# Designing a nanobody against a Shimwellia DUF465 protein

The target is a DUF465 domain-containing protein from Shimwellia: MFPDLNHLIPELKDANPRFRALFTRHQNLDREITDLEYIDGRGPCDKDKVAAMKREKLKIKDELYQIMRHAARQPQH

The starting nanobody, numbered sequentially along its chain, is: EVQLVESGGGVVQPGGSLRLSCVASRISLILSTVAWYRQTPGNQRDWLATILADDSTKYADSVKGRFTVSRDNAKNTVYLQMNSLRPEDTALYYCRDNDFDYWGQGTLVTVSS

Predicted structure:
Amino acid sequence: MFPDLNHLIPELKDANPRFRALFTRHQNLDREITDLEYIDGRGPCDKDKVAAMKREKLKIKDELYQIMRHAARQPQH
Amino acid sequence: EVQLVESGGGVVQPGGSLRLSCVASRISLILSTVAWYRQTPGNQRDWLATILADDSTKYADSVKGRFTVSRDNAKNTVYLQMNSLRPEDTALYYCRDNDFDYWGQGTLVTVSS
Repeated sequence: MFPDLNHLIPELKDANPRFRALFTRHQNLDREITDLEYIDGRGPCDKDKVAAMKREKLKIKDELYQIMRHAARQPQH
Repeated sequence: EVQLVESGGGVVQPGGSLRLSCVASRISLILSTVAWYRQTPGNQRDWLATILADDSTKYADSVKGRFTVSRDNAKNTVYLQMNSLRPEDTALYYCRDNDFDYWGQGTLVTVSS
């Protein structure tokens, strides 16, 4: 992840349907993981389920990064 | 290397306000869930507030209505706005990125008259 690619996120959400779908899925997974870890302060009820969800979230994050990196390589001209 | 840096702590009178900052190097905080904690000597870290990747927020009951967590994407920074501060808010404040095992160094907040 590189902070210098952050400016591409609003543009890609508007212009790239796959990026928008992955971004939405990432946000949904992030919320679900957080709810499972914070529901009652006792930690996750199912450690294996949460670990699998975190792996999927990181996989999506890697694909979002790949799309941003490719967009950064595309000349405007 | 990746680091989280807290800043903005200081000495303030009861009823005062402070804004803490959490700045990350070499990672984007836009796609990250970031949480704020505080710690007093001899006690465990207490969770205070979380801003999720979709910008939704959660707060501990002890700070709800007084503290606000926010994100500035252009600066790669997460903030904790602390209002109506009380002496019991005196602590070392930390930010944490839930996706990675990072703890900031902490920034000290002292609330005293």

All structures and changes in binding described here are predictions, not measurements.

## CDR2 and CDR1 side chains

What does K58R, exchanging one positive residue for another in CDR2, do? The modelled interaction stays about the same. Lysine and arginine both form a salt bridge with target Asp35, so the chemistry changes little. The starting design remains the incumbent, the best design so far.

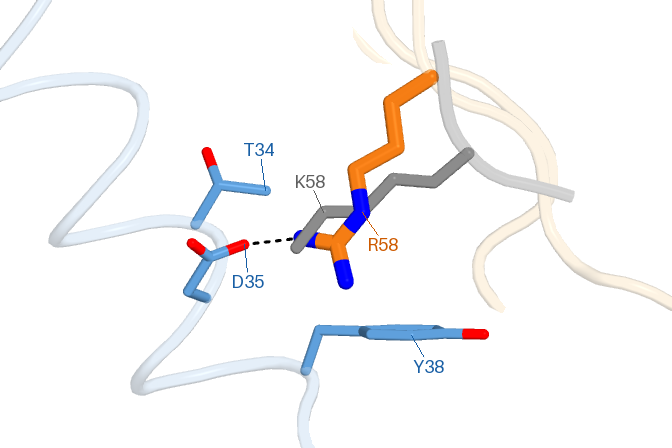
K58R beside target Thr34, Asp35 and Tyr38, with the old side chain gray, the new one orange and target residues blue. The close-ups each come from a single predicted structure, whose polar contacts are dashed; some don't hold up in repeat predictions, and the text doesn't count them.

How does I30F, placing an aromatic ring in CDR1, fare? The calculation has no clear preference. Binder Phe30 rests against target Asn6 and Ile9 just as isoleucine does, so the larger side chain seems to fit without finding new partners. The incumbent keeps Ile30.

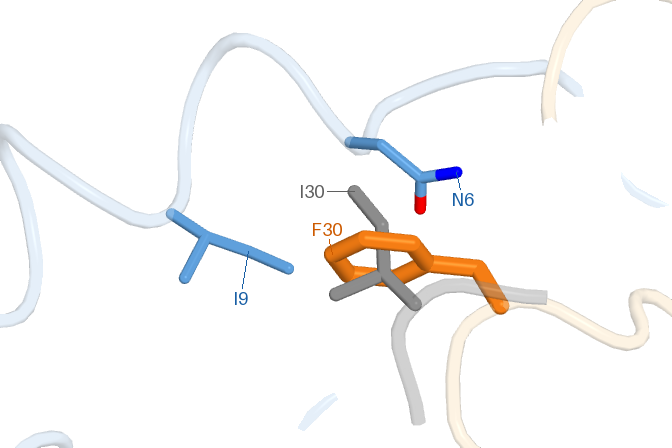
I30F beside target Asn6 and Ile9.

What follows from shortening the next CDR1 residue with L31V? Predicted binding is essentially unchanged. Binder Leu31 touches target Phe23, His26, Lys61 and Leu64, whereas valine keeps only Phe23. Binder Ile30 gains a contact with target Met68, which may offset the loss. The substitution is not carried forward.

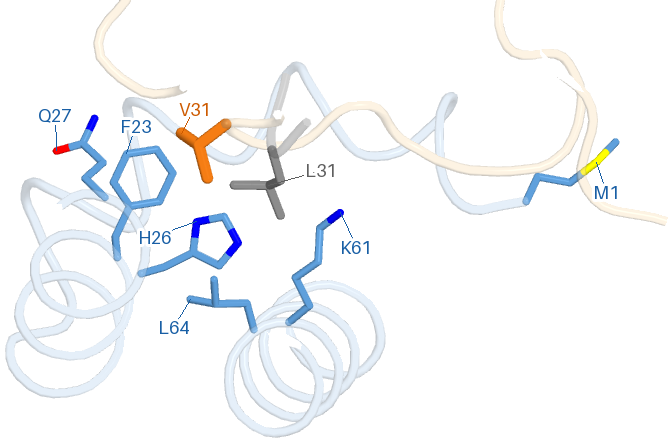
L31V among target Phe23, His26, Lys61 and Leu64.

## Across the three loops

What happens when S28D in CDR1, L52M in CDR2 and N98R in CDR3 come together? The modelled interaction gets stronger, and this candidate becomes the incumbent. Binder Asn98 hydrogen-bonds to target Tyr38. Arg98 instead forms salt bridges with target Asp30 and Glu37, lies along Ile33 and Thr34, and hydrogen-bonds to Thr34. A long, positive side chain plausibly suits this acidic stretch of helix, despite target Lys54 and Lys57 nearby.

Binder residue 28 trades a hydrogen bond to target Asn6 for packing against Phe2 and Tyr65 and a backbone hydrogen bond with Lys61. Binder Met52 keeps leucine's contact with target Thr34 but loses Arg31. This candidate cannot assign the gain to any one substitution.

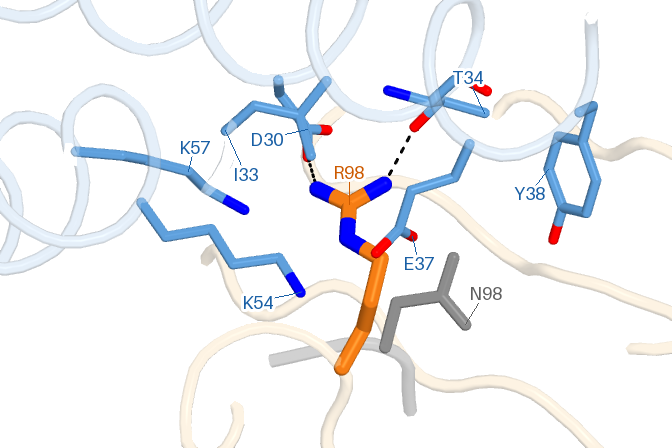
N98R with target Asp30, Ile33, Thr34, Glu37 and Tyr38.

How does the calculation treat I30R, which puts a charge in CDR1? It disfavors the candidate. In the incumbent, Ile30 nestles among target Leu5, Asn6, Ile9, Tyr65 and Met68. Arginine retains only Asn6, and the binder shifts on the target. This largely nonpolar patch probably offers a charged group little compensation for leaving water, and the binder keeps Ile30.

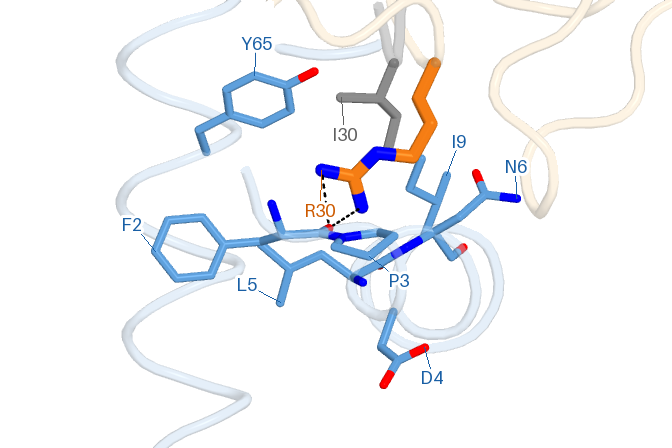
I30R near target Leu5, Asn6, Ile9 and Tyr65.

What does adding a hydroxyl to CDR2 through A53S do? The modelled interaction holds steady. Binder Ser53 preserves alanine's backbone hydrogen bond with target Asp30 and replaces its packing there with hydrogen bonds to Gln27 and Asp30. These may only repay the bonds to water that the polar groups give up. The incumbent stands.

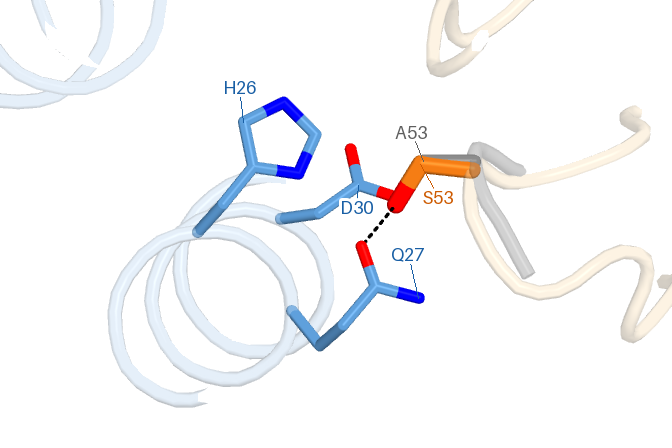
A53S beside target His26, Gln27 and Asp30.

What is the effect of a small polar residue in CDR1, as in L31S? Predicted binding becomes much weaker. Binder Leu31 sits against target Phe23 and Leu64, but the serine candidate cannot be placed reliably, so its contacts are unknown. Loss of a hydrophobic anchor is a reasonable inference, consistent with the earlier tolerance of valine. Leucine stays.

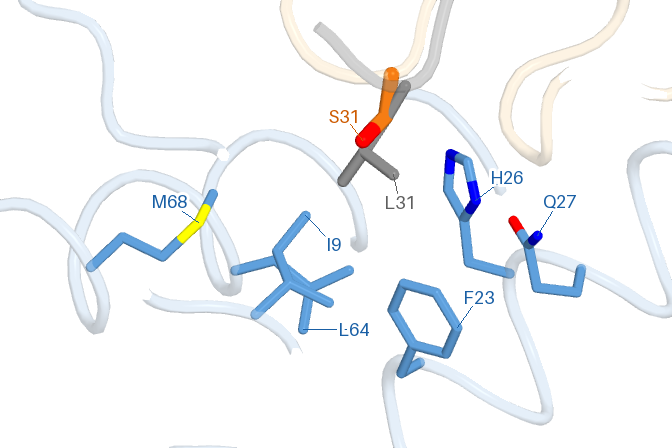
L31S laid onto the earlier design's pose, near target Phe23, His26, Leu64 and Met68.

How does T50V, replacing a hydroxyl with a methyl group in CDR2, turn out? It is favored by the calculation and joins the incumbent. Binder Thr50 has no consistent partner, while Val50 meets the ring of target Tyr38. Binder Tyr37 also gains a hydrogen bond to that tyrosine, and binder Arg98 now leans against it. A nonpolar residue of nearly the same size appears to complete a cluster around the ring.

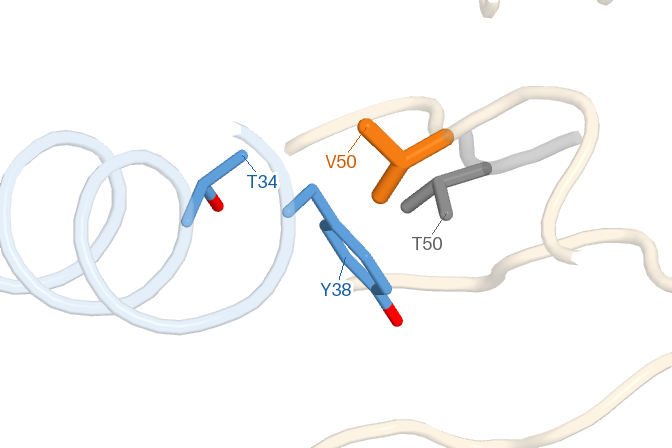
T50V beside target Thr34 and Tyr38.

## Along CDR1

What does the larger hydrophobic side chain of L31F do? The modelled interaction gets weaker. Phenylalanine keeps leucine's contacts with target Phe23, Lys61 and Leu64 and adds His26 and Met68. Elsewhere, however, binder Ile30 loses target Tyr65, binder Asn73 loses its hydrogen bond to target Asn6, and binder Arg96 loses its salt bridge with target Glu37. Accommodating the ring may disturb the wider fit, and the incumbent keeps Leu31.

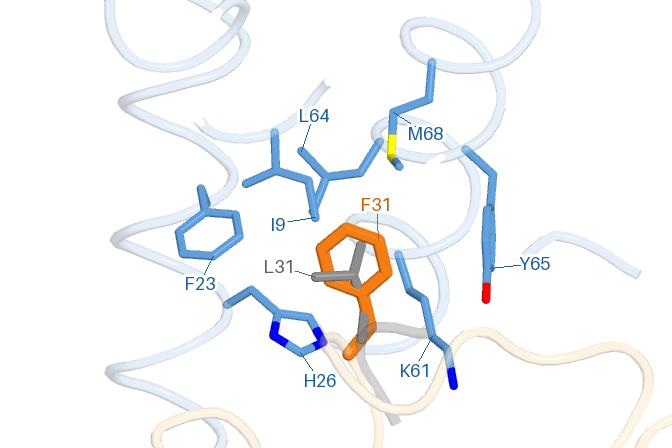
L31F among target Phe23, His26, Lys61, Leu64 and Met68.

What comes of removing a methyl group with T33S? This candidate is disfavored by the calculation and set aside. Serine hydrogen-bonds to target Asp30 and Lys57 just as threonine does, so the local contacts do not explain the result. Binder Arg96 loses its salt bridge with target Glu37, and binder Arg98 its packing there, suggesting that the methyl group may help position neighbouring residues.

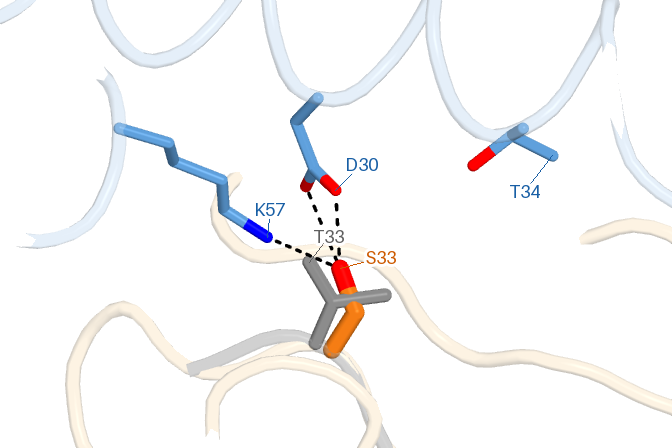
T33S beside target Asp30, Thr34 and Lys57.

How does D28L, exchanging an acid for a hydrophobic residue, compare with the incumbent? Predicted binding weakens. Binder Asp28 touches target Phe2 and hydrogen-bonds to Tyr65. Leucine instead lies against target Leu5, Tyr65 and Met68, with a backbone hydrogen bond to Tyr65. Although some other contacts appear, binder Ile30 loses target Asn6 and Tyr65, and binder Ser32 loses its bond to target Lys61. Leucine may compete for surface that Ile30 already covers. Asp28 is retained.

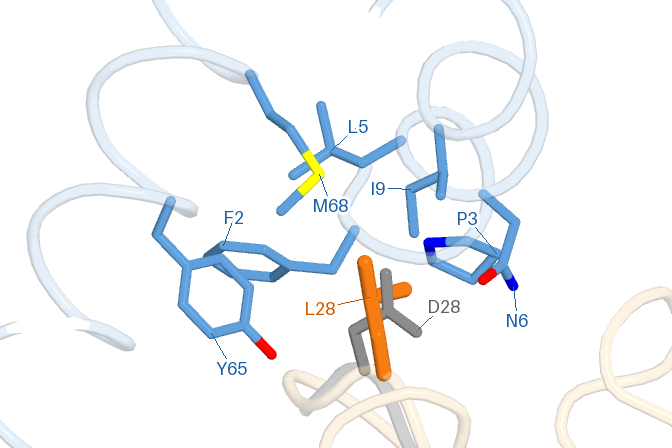
D28L with the old binder laid onto the new pose, near target Phe2, Leu5, Tyr65 and Met68.

What happens with L31Y, which brings both a ring and a hydroxyl? The calculation strongly disfavors it, and leucine remains. Tyrosine keeps target Phe23 and Lys61 and adds Ile9, His26 and Met68, but gives up Leu64. Binder Ile30, Asn73 and Arg96 suffer the same losses as with L31F. Bulk is again a likely cause, perhaps compounded by a hydroxyl in nonpolar surroundings.

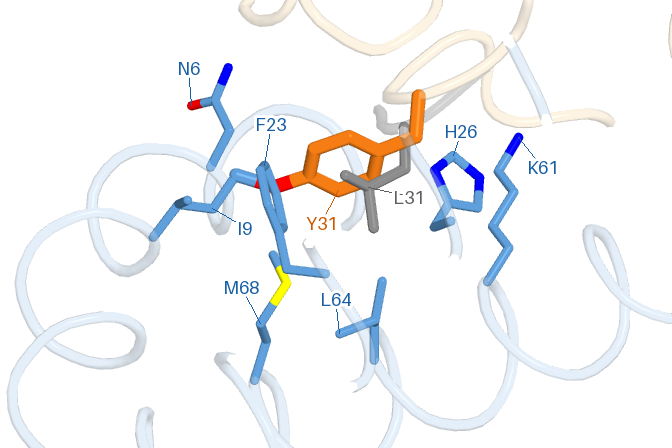
L31Y among target Ile9, Phe23, His26, Leu64 and Met68.

## Around target Tyr38 and Leu58

What does an aromatic residue do in CDR2, as in V50Y? The modelled interaction gets much weaker. Binder Tyr50 contacts target Thr34 in place of Tyr38. Binder Met52 loses that same Thr34, while binder Thr33 and Ala53 lose hydrogen bonds with target Lys57 and Asp30, respectively. A space that suits valine seems too tight for the ring, and the incumbent keeps Val50.

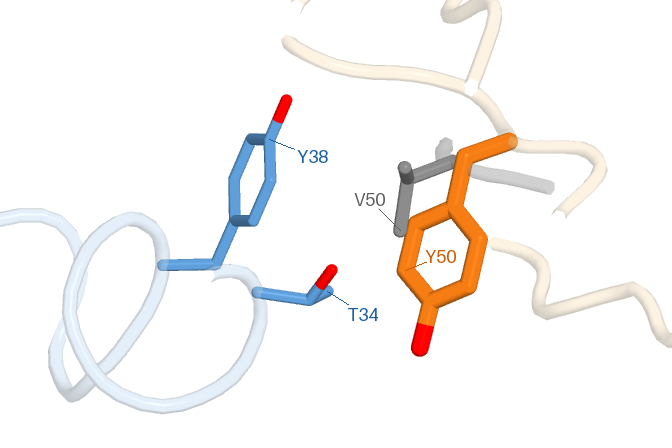
V50Y beside target Thr34 and Tyr38.

How does F100L, from aromatic to aliphatic in CDR3, fare? Predicted binding strengthens, making this candidate the incumbent. Both side chains touch target Leu58, and neighbouring binder Asp99 gains packing against target Lys54. The smaller leucine may let the loop settle more comfortably, though the contacts offer only a thin explanation.

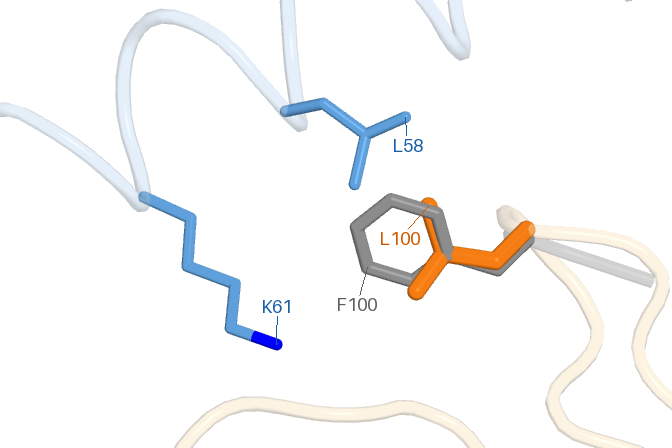
F100L beside target Leu58 and Lys61.

What results from combining S32N in CDR1, V50S in CDR2 and L100R in CDR3? The combination is disfavored by the calculation, and none of it is kept. Binder Asn32 preserves serine's hydrogen bond to target Lys61. Binder Ser50 loses valine's contact with target Tyr38, and binder Tyr37 and Arg98 lose theirs too. Binder Arg100 still reaches target Leu58 but brings its charge near Lys61. The disrupted cluster and the repulsion are both plausible causes, but their effects cannot be separated.

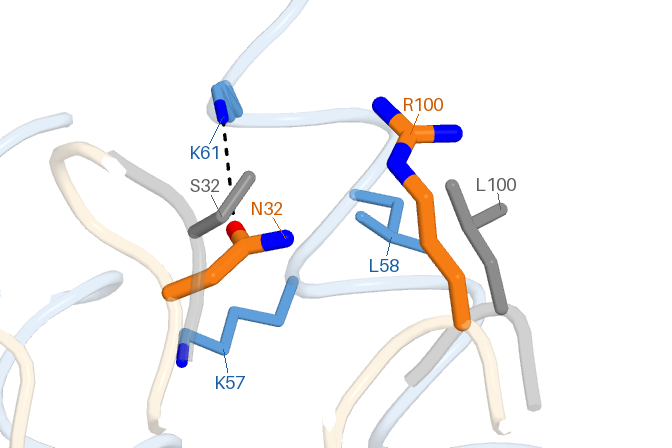
S32N and L100R near target Lys57, Leu58 and Lys61.

## The helix from target Asp30 to Tyr38

What does K58R do in the present incumbent? This time the modelled interaction gets stronger, and the substitution is carried forward. Binder Lys58 forms a salt bridge with target Asp35, whereas arginine only grazes Thr34 and Asp35, so its own contacts do not explain the gain. Elsewhere, binder Leu31 gains packing against target Met68 and binder Tyr37 against target Tyr38, while binder Arg98 loses its salt bridge with target Glu37. The effect may be indirect, and the earlier neutral result suggests that it depends on the surrounding sequence.

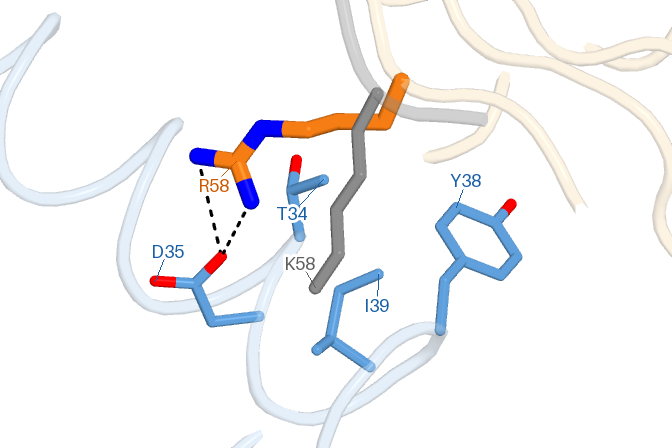
K58R near target Thr34, Asp35, Tyr38 and Ile39.

How do D28N and I30F in CDR1 perform together with R98D in CDR3? Predicted binding falls sharply, and the incumbent stands. Binder Asn28 keeps target Phe2 but loses Tyr65, and binder Phe30 covers much the same patch as isoleucine. Binder Asp98 gains a salt bridge with target Lys54, but forfeits arginine's bridge to Asp30 and its contacts with Ile33 and Thr34, and sits near the like charge of Glu37. Charge reversal is a likely contributor, since I30F alone is neutral in the starting design, but this candidate does not isolate it.

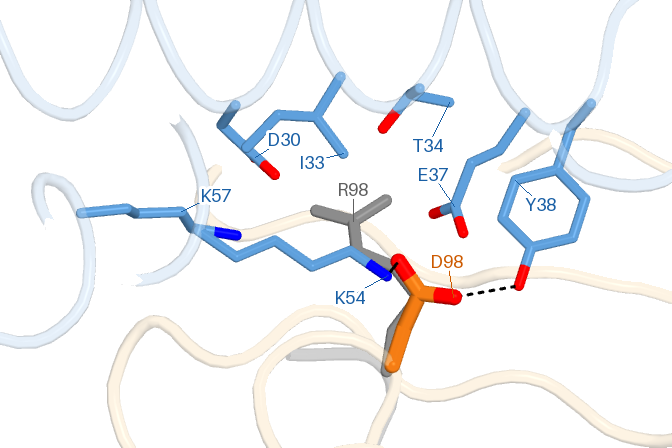
R98D among target Asp30, Thr34, Glu37, Tyr38 and Lys54.

What happens when R98G alone removes that side chain? The modelled interaction becomes far weaker. Glycine retains only the backbone hydrogen bond with target Lys54. Gone are the salt bridge to target Asp30, the hydrogen bond to Thr34 and the packing along Ile33, Glu37 and Tyr38. This single substitution supports a major role for binder Arg98, though glycine may also loosen the loop. Arginine stays.

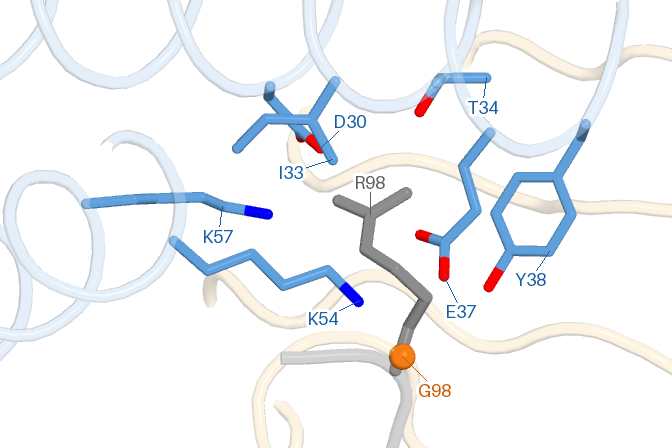
R98G with target Asp30, Ile33, Thr34, Glu37, Tyr38 and Lys54.

## The whole interface

The best design carries S28D, T50V, L52M, K58R, N98R and F100L. Its interface is confidently modelled, and its predicted binding is far stronger than that of the starting design.

Its sequence is: EVQLVESGGGVVQPGGSLRLSCVASRIDLILSTVAWYRQTPGNQRDWLAVIMADDSTRYADSVKGRFTVSRDNAKNTVYLQMNSLRPEDTALYYCRDRDLDYWGQGTLVTVSS

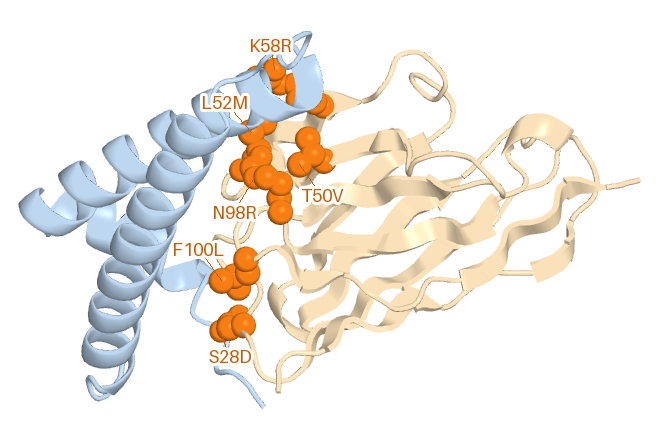
The final complex, with the target pale blue, the binder pale orange and side chains that differ from the start as orange spheres.

The predictions favor hydrophobic side chains at binder positions 30 and 31, facing target Leu5, Leu64, Tyr65 and Met68. Position 30 accepts isoleucine or, in the starting design, phenylalanine. Position 31 prefers a moderate aliphatic residue, with leucine retained and valine tolerated early on. Beside them, binder Asp28 is preferred to leucine and Thr33 to serine.

Against the target helix bearing Asp30 and Glu37, the predictions favor binder Arg98, which combines charge pairing with packing along its length. They also favor compact, nonpolar Val50, which joins binder Tyr37 and Trp47 around target Tyr38, and binder Leu100 against target Leu58. Binder Arg58 helps only in the later sequence, and the separate value of Met52 is untested.

The calculations argue against arginine at binder position 30, serine or aromatic rings at 31, tyrosine at 50 and glycine at 98. Serine at 50, aspartate at 98 and arginine at 100 are also suspect, though tested only in combinations. Overall, they favor side chains that fit their patch while preserving their neighbours' contacts over those that simply touch more of the target.